# Swapping side chains in a nanobody against YqfC

The target is sporulation protein YqfC from Clostridium: MGDKLRQVTNRIAEELDLPKEIINGEPKIVVHGKSEIIIENHKGIEVFKENEIKINSNLGVIIIEGTNLEIRFIGTETIALTGRLKNLSFEEA

The starting nanobody, numbered sequentially rather than by an antibody scheme: QVQLVESGGALVQPGGSLRLSCAASGFTIRNSLLRWYRQAPGKEREWVAGILVAYNVKSYEDSVEGRFTISRDDARNTVYLQMNSLKPEDTAVYYCTKQPLDESSRDNPVYWGQGTQVTVSS

Every effect described here rests on how a structure prediction rates the interface, so structures and outcomes alike are computed rather than measured.

## Trial 1

Problem: What do L52R, P100N and D102R do to the starting nanobody?

Solution: They are predicted to be very harmful. Binder Leu52, in CDR2, lies against the target's hydrophobic Ile45, Phe48 and Ile74, while Pro100 and Asp102 in CDR3 only graze the surface. The variant cannot be placed reliably, plausibly in part because a charged arginine suits that greasy patch poorly.

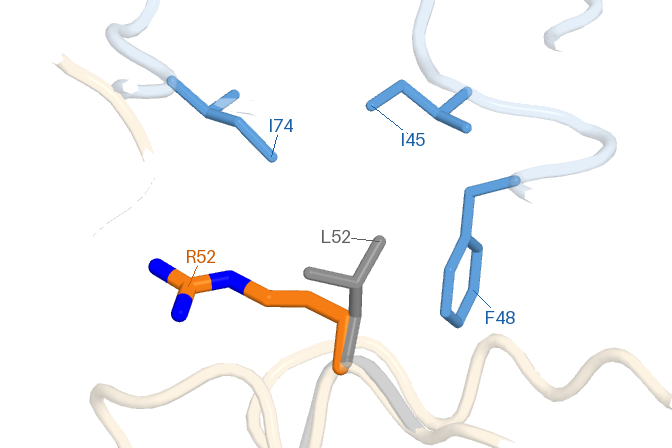
L52R laid onto the earlier pose, with the old side chain gray, the new one orange and target Ile45, Phe48 and Ile74 blue. The close-ups each come from a single predicted structure, whose polar contacts are dashed; the text follows the consensus of the predictions, so the two can differ.

## Trial 2

Problem: How do R35Y, Y55R and Q99D fare?

Solution: They score far below the starting design, with no dependable pose. Binder Gln99 originally hydrogen-bonds to the backbone of target Ile71, while binder Arg35 and Tyr55 make only glancing contact. Aspartate is shorter than glutamine, lacks its hydrogen-bond donor and may be repelled by nearby target Glu70.

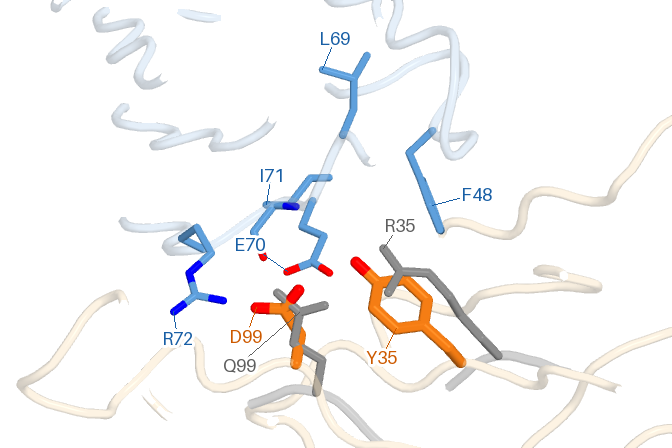
Q99D and R35Y with target Phe48, Leu69, Glu70, Ile71 and Arg72.

## Trial 3

Problem: What happens with A54F and Q99K?

Solution: The predicted effect is positive, and this becomes the working design. Binder Lys99 trades glutamine's bond to the target's Ile71 backbone for one to its Arg72 backbone, and rests against target Glu70 and Arg72. Binder Arg35 gains a salt bridge to Glu70, though binder Tyr37 loses its hydrogen bond to target Glu50.

Neither alanine nor phenylalanine at binder position 54 makes lasting contact. A long, positive lysine beside an acidic residue is therefore the likelier explanation, although neither swap is tested alone.

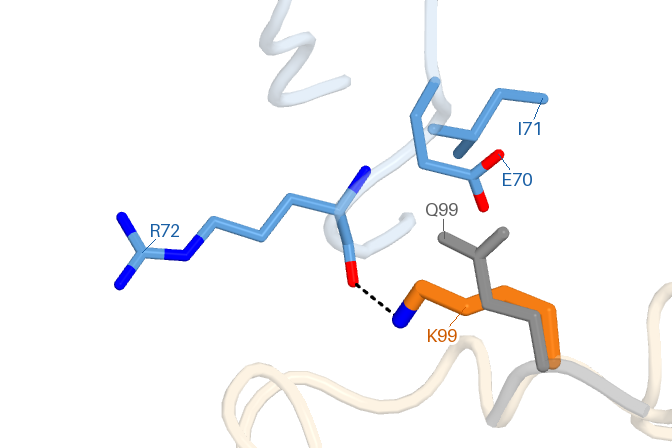
Q99K with target Glu70, Ile71 and Arg72.

## Trial 4

Problem: What comes of S59V, K99Y and L101Y?

Solution: The calculation strongly disfavors them and finds no reliable placement. Binder Ser59 hydrogen-bonds to the backbone of target Phe48, which a valine side chain cannot do. The tyrosines also remove binder Lys99's charge and enlarge binder Leu101, which fits against target Ile71 and Ile74. Any of these could matter.

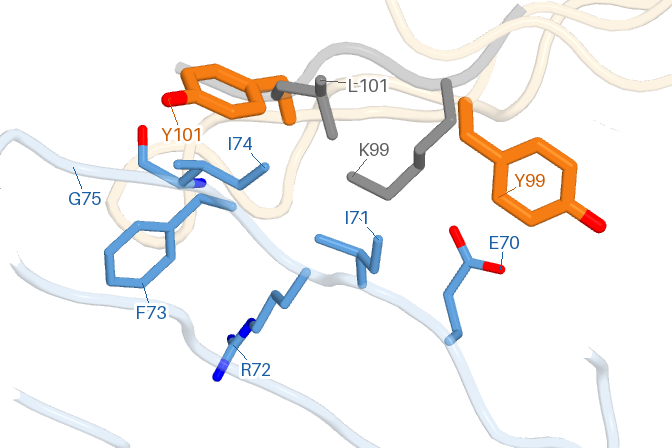
L101Y and K99Y laid onto the earlier pose, beside target Glu70 through Gly75.

## Trial 5

Problem: How does K99Y do alongside V57L and D102F?

Solution: The predicted effect is strongly negative, and the pose becomes uncertain. Binder Val57 sits against target Glu46 and Phe48, where leucine may be too long, while binder Asp102 is peripheral. This second setback with K99Y suggests that lysine matters beside target Glu70, without proving it.

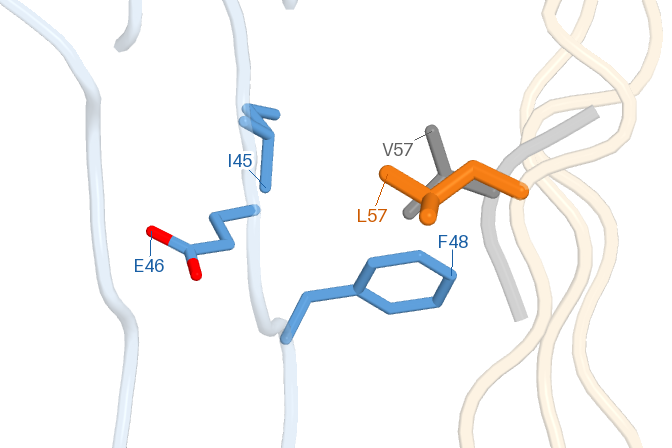
V57L with target Ile45, Glu46 and Phe48.

## Trial 6

Problem: What if two arginines change, through R35T and R106K?

Solution: The pair scores below the working design. Short, neutral Thr35 in the binder cannot keep the salt bridge to target Glu70, and binder Lys99 loses its hold on Glu70 and the target's Arg72 backbone. Binder Lys106 meets target Arg72 and Phe73 much as arginine does, so R35T seems the likelier cause.

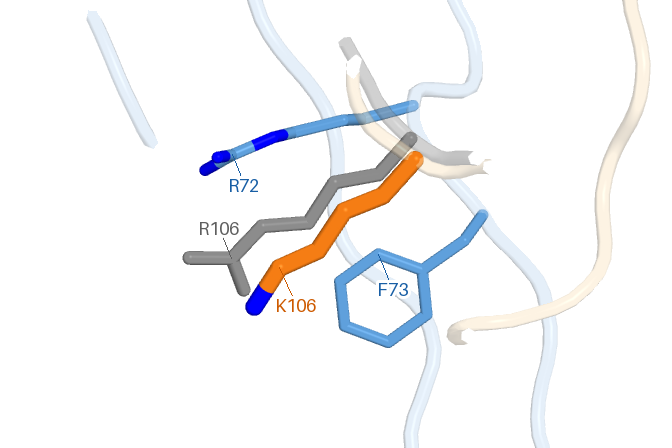
R106K with target Arg72 and Phe73.

## Trial 7

Problem: What is the effect of L52M with E103W?

Solution: Together they are expected to reduce affinity sharply. Binder Met52 keeps leucine's contacts and adds target Ile74, while binder Trp103 stays on target Phe73 and adds Thr78. However, binder Val57 parts from target Glu46, and binder Lys99 from target Arg72. The new side chains may gain their contacts at the expense of the fit elsewhere.

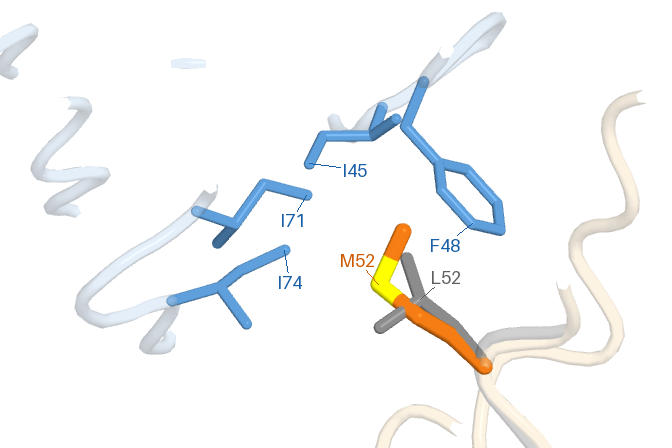
L52M with target Ile45, Phe48, Ile71 and Ile74, the old binder laid onto the new pose.

## Trial 8

Problem: What about E103W with L34M and P100Y?

Solution: This set is predicted to be helpful and joins the working design. Binder Trp103 replaces glutamate against target Phe73, a plausible aromatic pairing, while binder Met34 and Tyr100 have no persistent target contact. Binder Lys99 leaves target Arg72 to form a salt bridge with target Glu70 and a hydrogen bond to the Ile71 backbone. Binder Leu101 loses its backbone bond to target Ile74.

No single swap can take the credit, but tryptophan is evidently acceptable here, which casts suspicion on L52M in the previous trial.

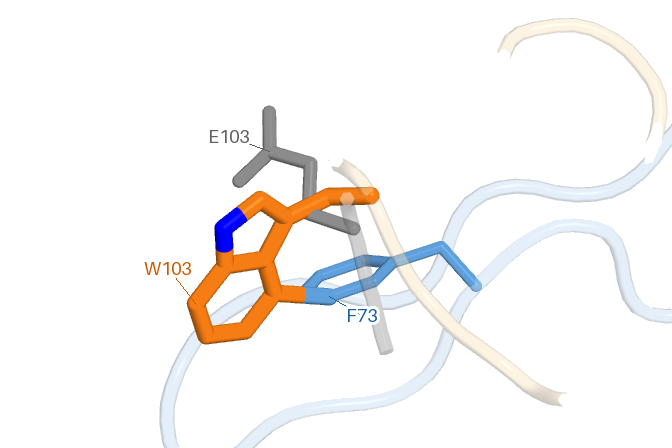
E103W with target Phe73.

## Trial 9

Problem: How does CDR3 respond to L101Y, R106E and N108Q?

Solution: The predicted effect is negative. Binder Tyr101 keeps leucine's contact with target Ile74 but not Ile71, and binder Lys99 loses its salt bridge and hydrogen bond. Binder Glu106 might seem a natural partner for target Arg72, yet it only brushes that residue, and binder Gln108 makes no regular contact. Opposite charges do not necessarily pair just because they are near.

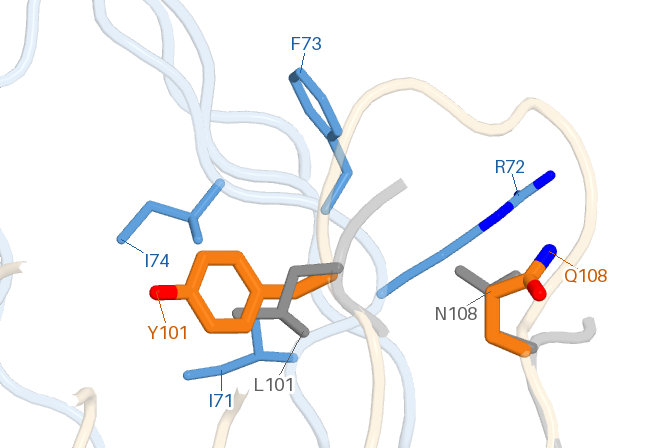
L101Y and N108Q with target Ile71, Arg72, Phe73 and Ile74.

## Trial 10

Problem: Where do I51Y and L101S leave the design?

Solution: It scores far below the working design. Small, polar Ser101 in the binder only skims the target, giving up leucine's hydrophobic contact with target Ile71 and Ile74. Hydrogen bonds from binder Lys99 and Arg106 also disappear. Binder position 51 has little contact before or after, though a tyrosine there could disturb the nanobody itself.

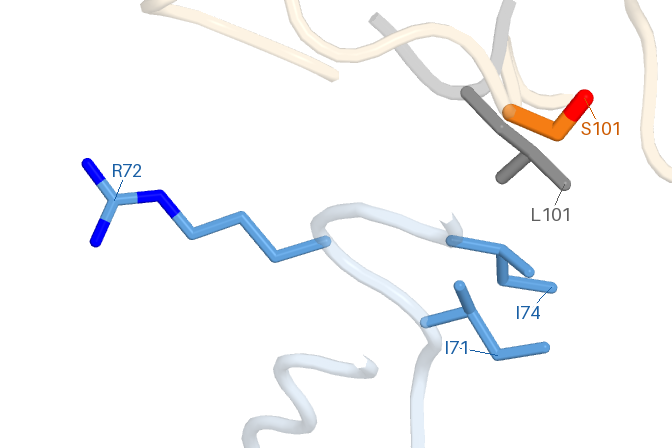
L101S with target Ile71, Arg72 and Ile74.

## Trial 11

Problem: What follows from S59Y and D102S?

Solution: They are predicted to be very harmful, leaving no trustworthy pose. Binder Asp102 hardly meets the target, whereas binder Ser59 nestles against target Phe48 and bonds to its backbone. Tyrosine also has a hydroxyl, but probably holds it much too far out to make that bond.

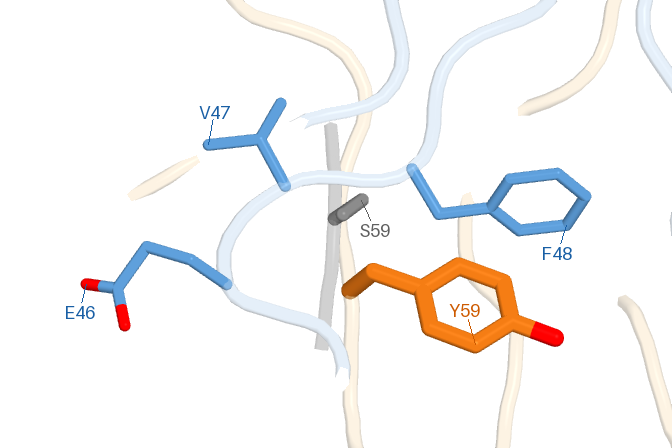
S59Y with target Glu46, Val47 and Phe48.

## Trial 12

Problem: How are V57N and K99V judged?

Solution: The calculation heavily disfavors the pair and cannot settle on a pose. Binder Val57 covers target Ile45, Glu46 and Phe48, a largely nonpolar surface that may suit asparagine poorly. Valine at binder position 99 has neither lysine's charge for target Glu70 nor its donor for the target's Ile71 backbone.

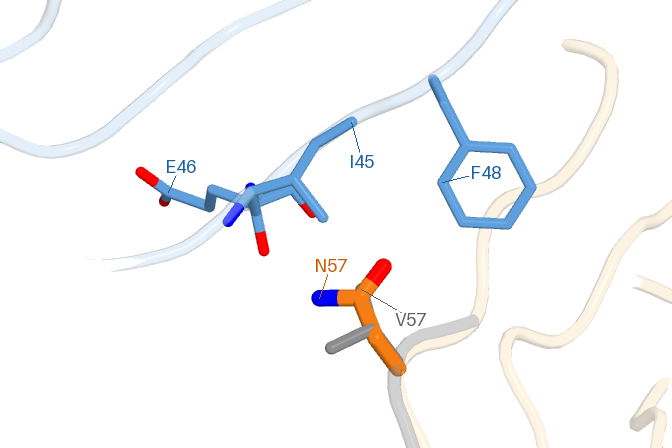
V57N laid onto the earlier pose, with target Ile45, Glu46 and Phe48.

## Trial 13

Problem: What do the larger side chains of G50L and N108R bring?

Solution: They are expected to reduce affinity greatly. Binder Leu50 presses against target Phe48, which glycine scarcely reaches, but binder Leu52 loses that same ring and binder Trp47 loses target Glu50. Binder Lys99's hydrogen bond goes too. With binder Arg108 making no stable contact, crowding around position 50 is a reasonable guess.

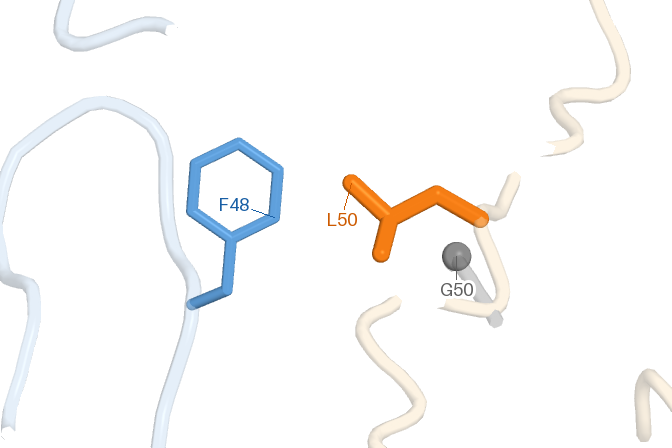
G50L with target Phe48.

## Trial 14

Problem: What does S59Y do when paired with W103V?

Solution: The predicted effect is strongly negative, with no credible placement. Tyrosine again replaces the small binder serine beside target Phe48, and valine offers target Phe73 much less surface than binder Trp103 does. Both changes could contribute.

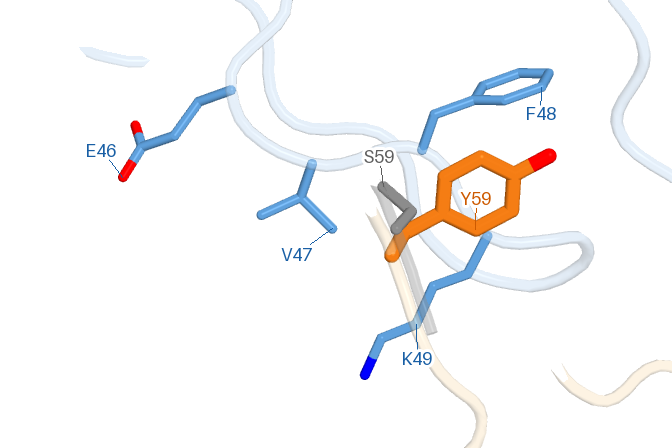
S59Y with target Glu46, Val47, Phe48 and Lys49.

## Trial 15

Problem: How do R35V, L101Y and W103Y compare with the working design?

Solution: They score far below it, and the pose is unresolved. Valine cannot reproduce binder Arg35's salt bridge to target Glu70, and tyrosine may fit target Ile71 and Ile74 less well than binder Leu101. Binder position 103 stays aromatic, but its share in the result is unknown.

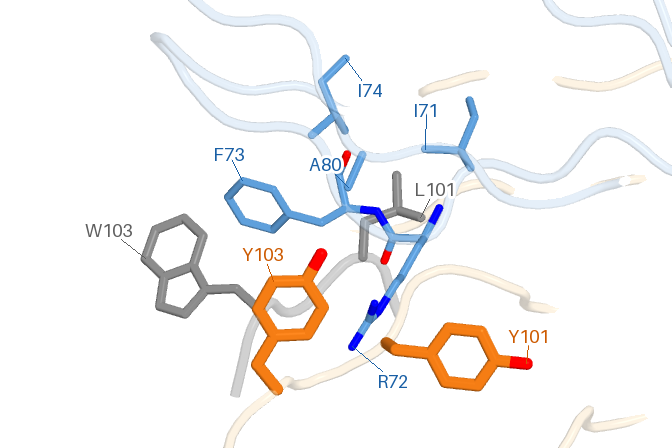
W103Y and L101Y laid onto the earlier pose, with target Ile71 through Ile74 and Ala80.

## Trial 16

Problem: What results from V57Y and K99N?

Solution: The pair is predicted to be severely harmful, and no convincing complex emerges. Tyrosine may be too bulky for binder Val57's place beside target Ile45 and Phe48. Asparagine at binder position 99 can donate hydrogen bonds, but lacks lysine's reach and its attraction to target Glu70.

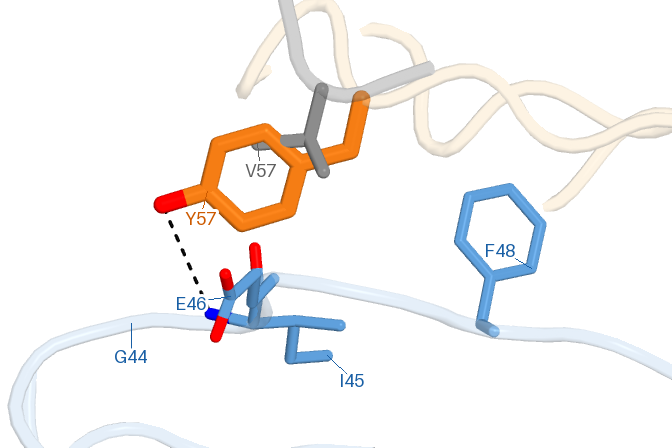
V57Y with target Gly44, Ile45, Glu46 and Phe48.

## Trial 17

Problem: What happens with L52I, Y55L and D102M?

Solution: The calculation favors them, and they enter the working design. Binder Ile52 keeps target Phe48 and exchanges Ile45 and Ile71 for Ile74, which binder Leu55 touches more lightly than tyrosine does. Binder Met102 remains peripheral.

Binder Leu101 regains its backbone bond to target Ile74, and binder Ser104 and Ser105 replace Arg106 in making backbone hydrogen bonds to target Arg72. CDR3 may simply be better seated, though the contacts do not reveal which swap is responsible.

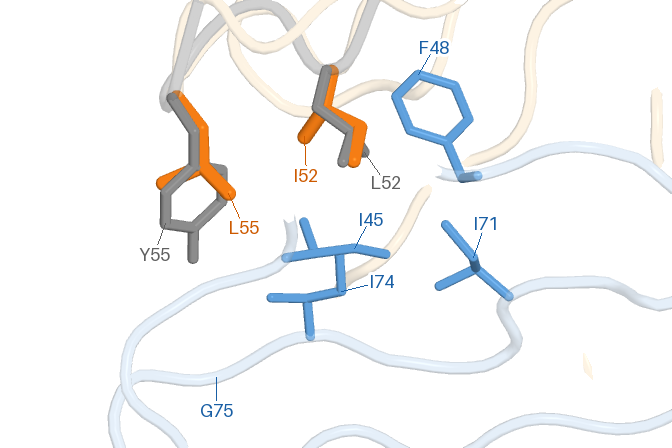
L52I and Y55L with target Ile45, Phe48, Ile71, Ile74 and Gly75.

## The resulting design

The best design overall comes from trial 17 and carries L34M, L52I, A54F, Y55L, Q99K, P100Y, D102M and E103W. It scores far above the start, and its interface is predicted with confidence.

Its sequence: QVQLVESGGALVQPGGSLRLSCAASGFTIRNSLMRWYRQAPGKEREWVAGIIVFLNVKSYEDSVEGRFTISRDDARNTVYLQMNSLKPEDTAVYYCTKKYLMWSSRDNPVYWGQGTQVTVSS

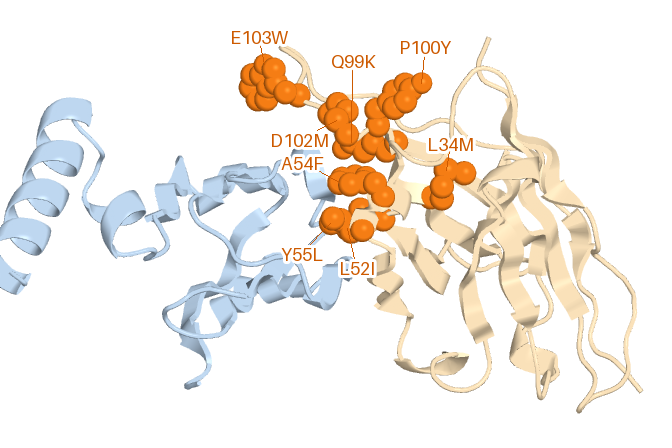
The final complex, with the target pale blue, the binder pale orange and side chains that differ from the start as orange spheres.

## What this target wants from a binder

The predictions favor moderately sized hydrophobic side chains over target Phe48, Ile71 and Ile74, supplied by binder Leu33, Ile52, Val57 and Leu101. Small Ser59 in the binder bonds to the target's Phe48 backbone, and aromatic binder Trp103 covers target Phe73.

Around these, they favor complementary charges: binder Arg35 and Lys99 for target Glu70, and binder Asp62 for target Lys49, against which binder Trp47 also rests. Backbone hydrogen bonds from binder Leu101, Ser104 and Ser105 tie CDR3 to target Ile74 and Arg72.

The predictions disfavor variants that remove the positive charge at binder position 35 or 99, add bulk at 50, 57 or 59, or put polar residues at 52, 57 or 101. Shape seems to matter too, since variants with binder Met52 or Tyr101 also fall behind. Because every swap is tested in company, these preferences are inferences, and each new contact is best weighed against what it displaces elsewhere.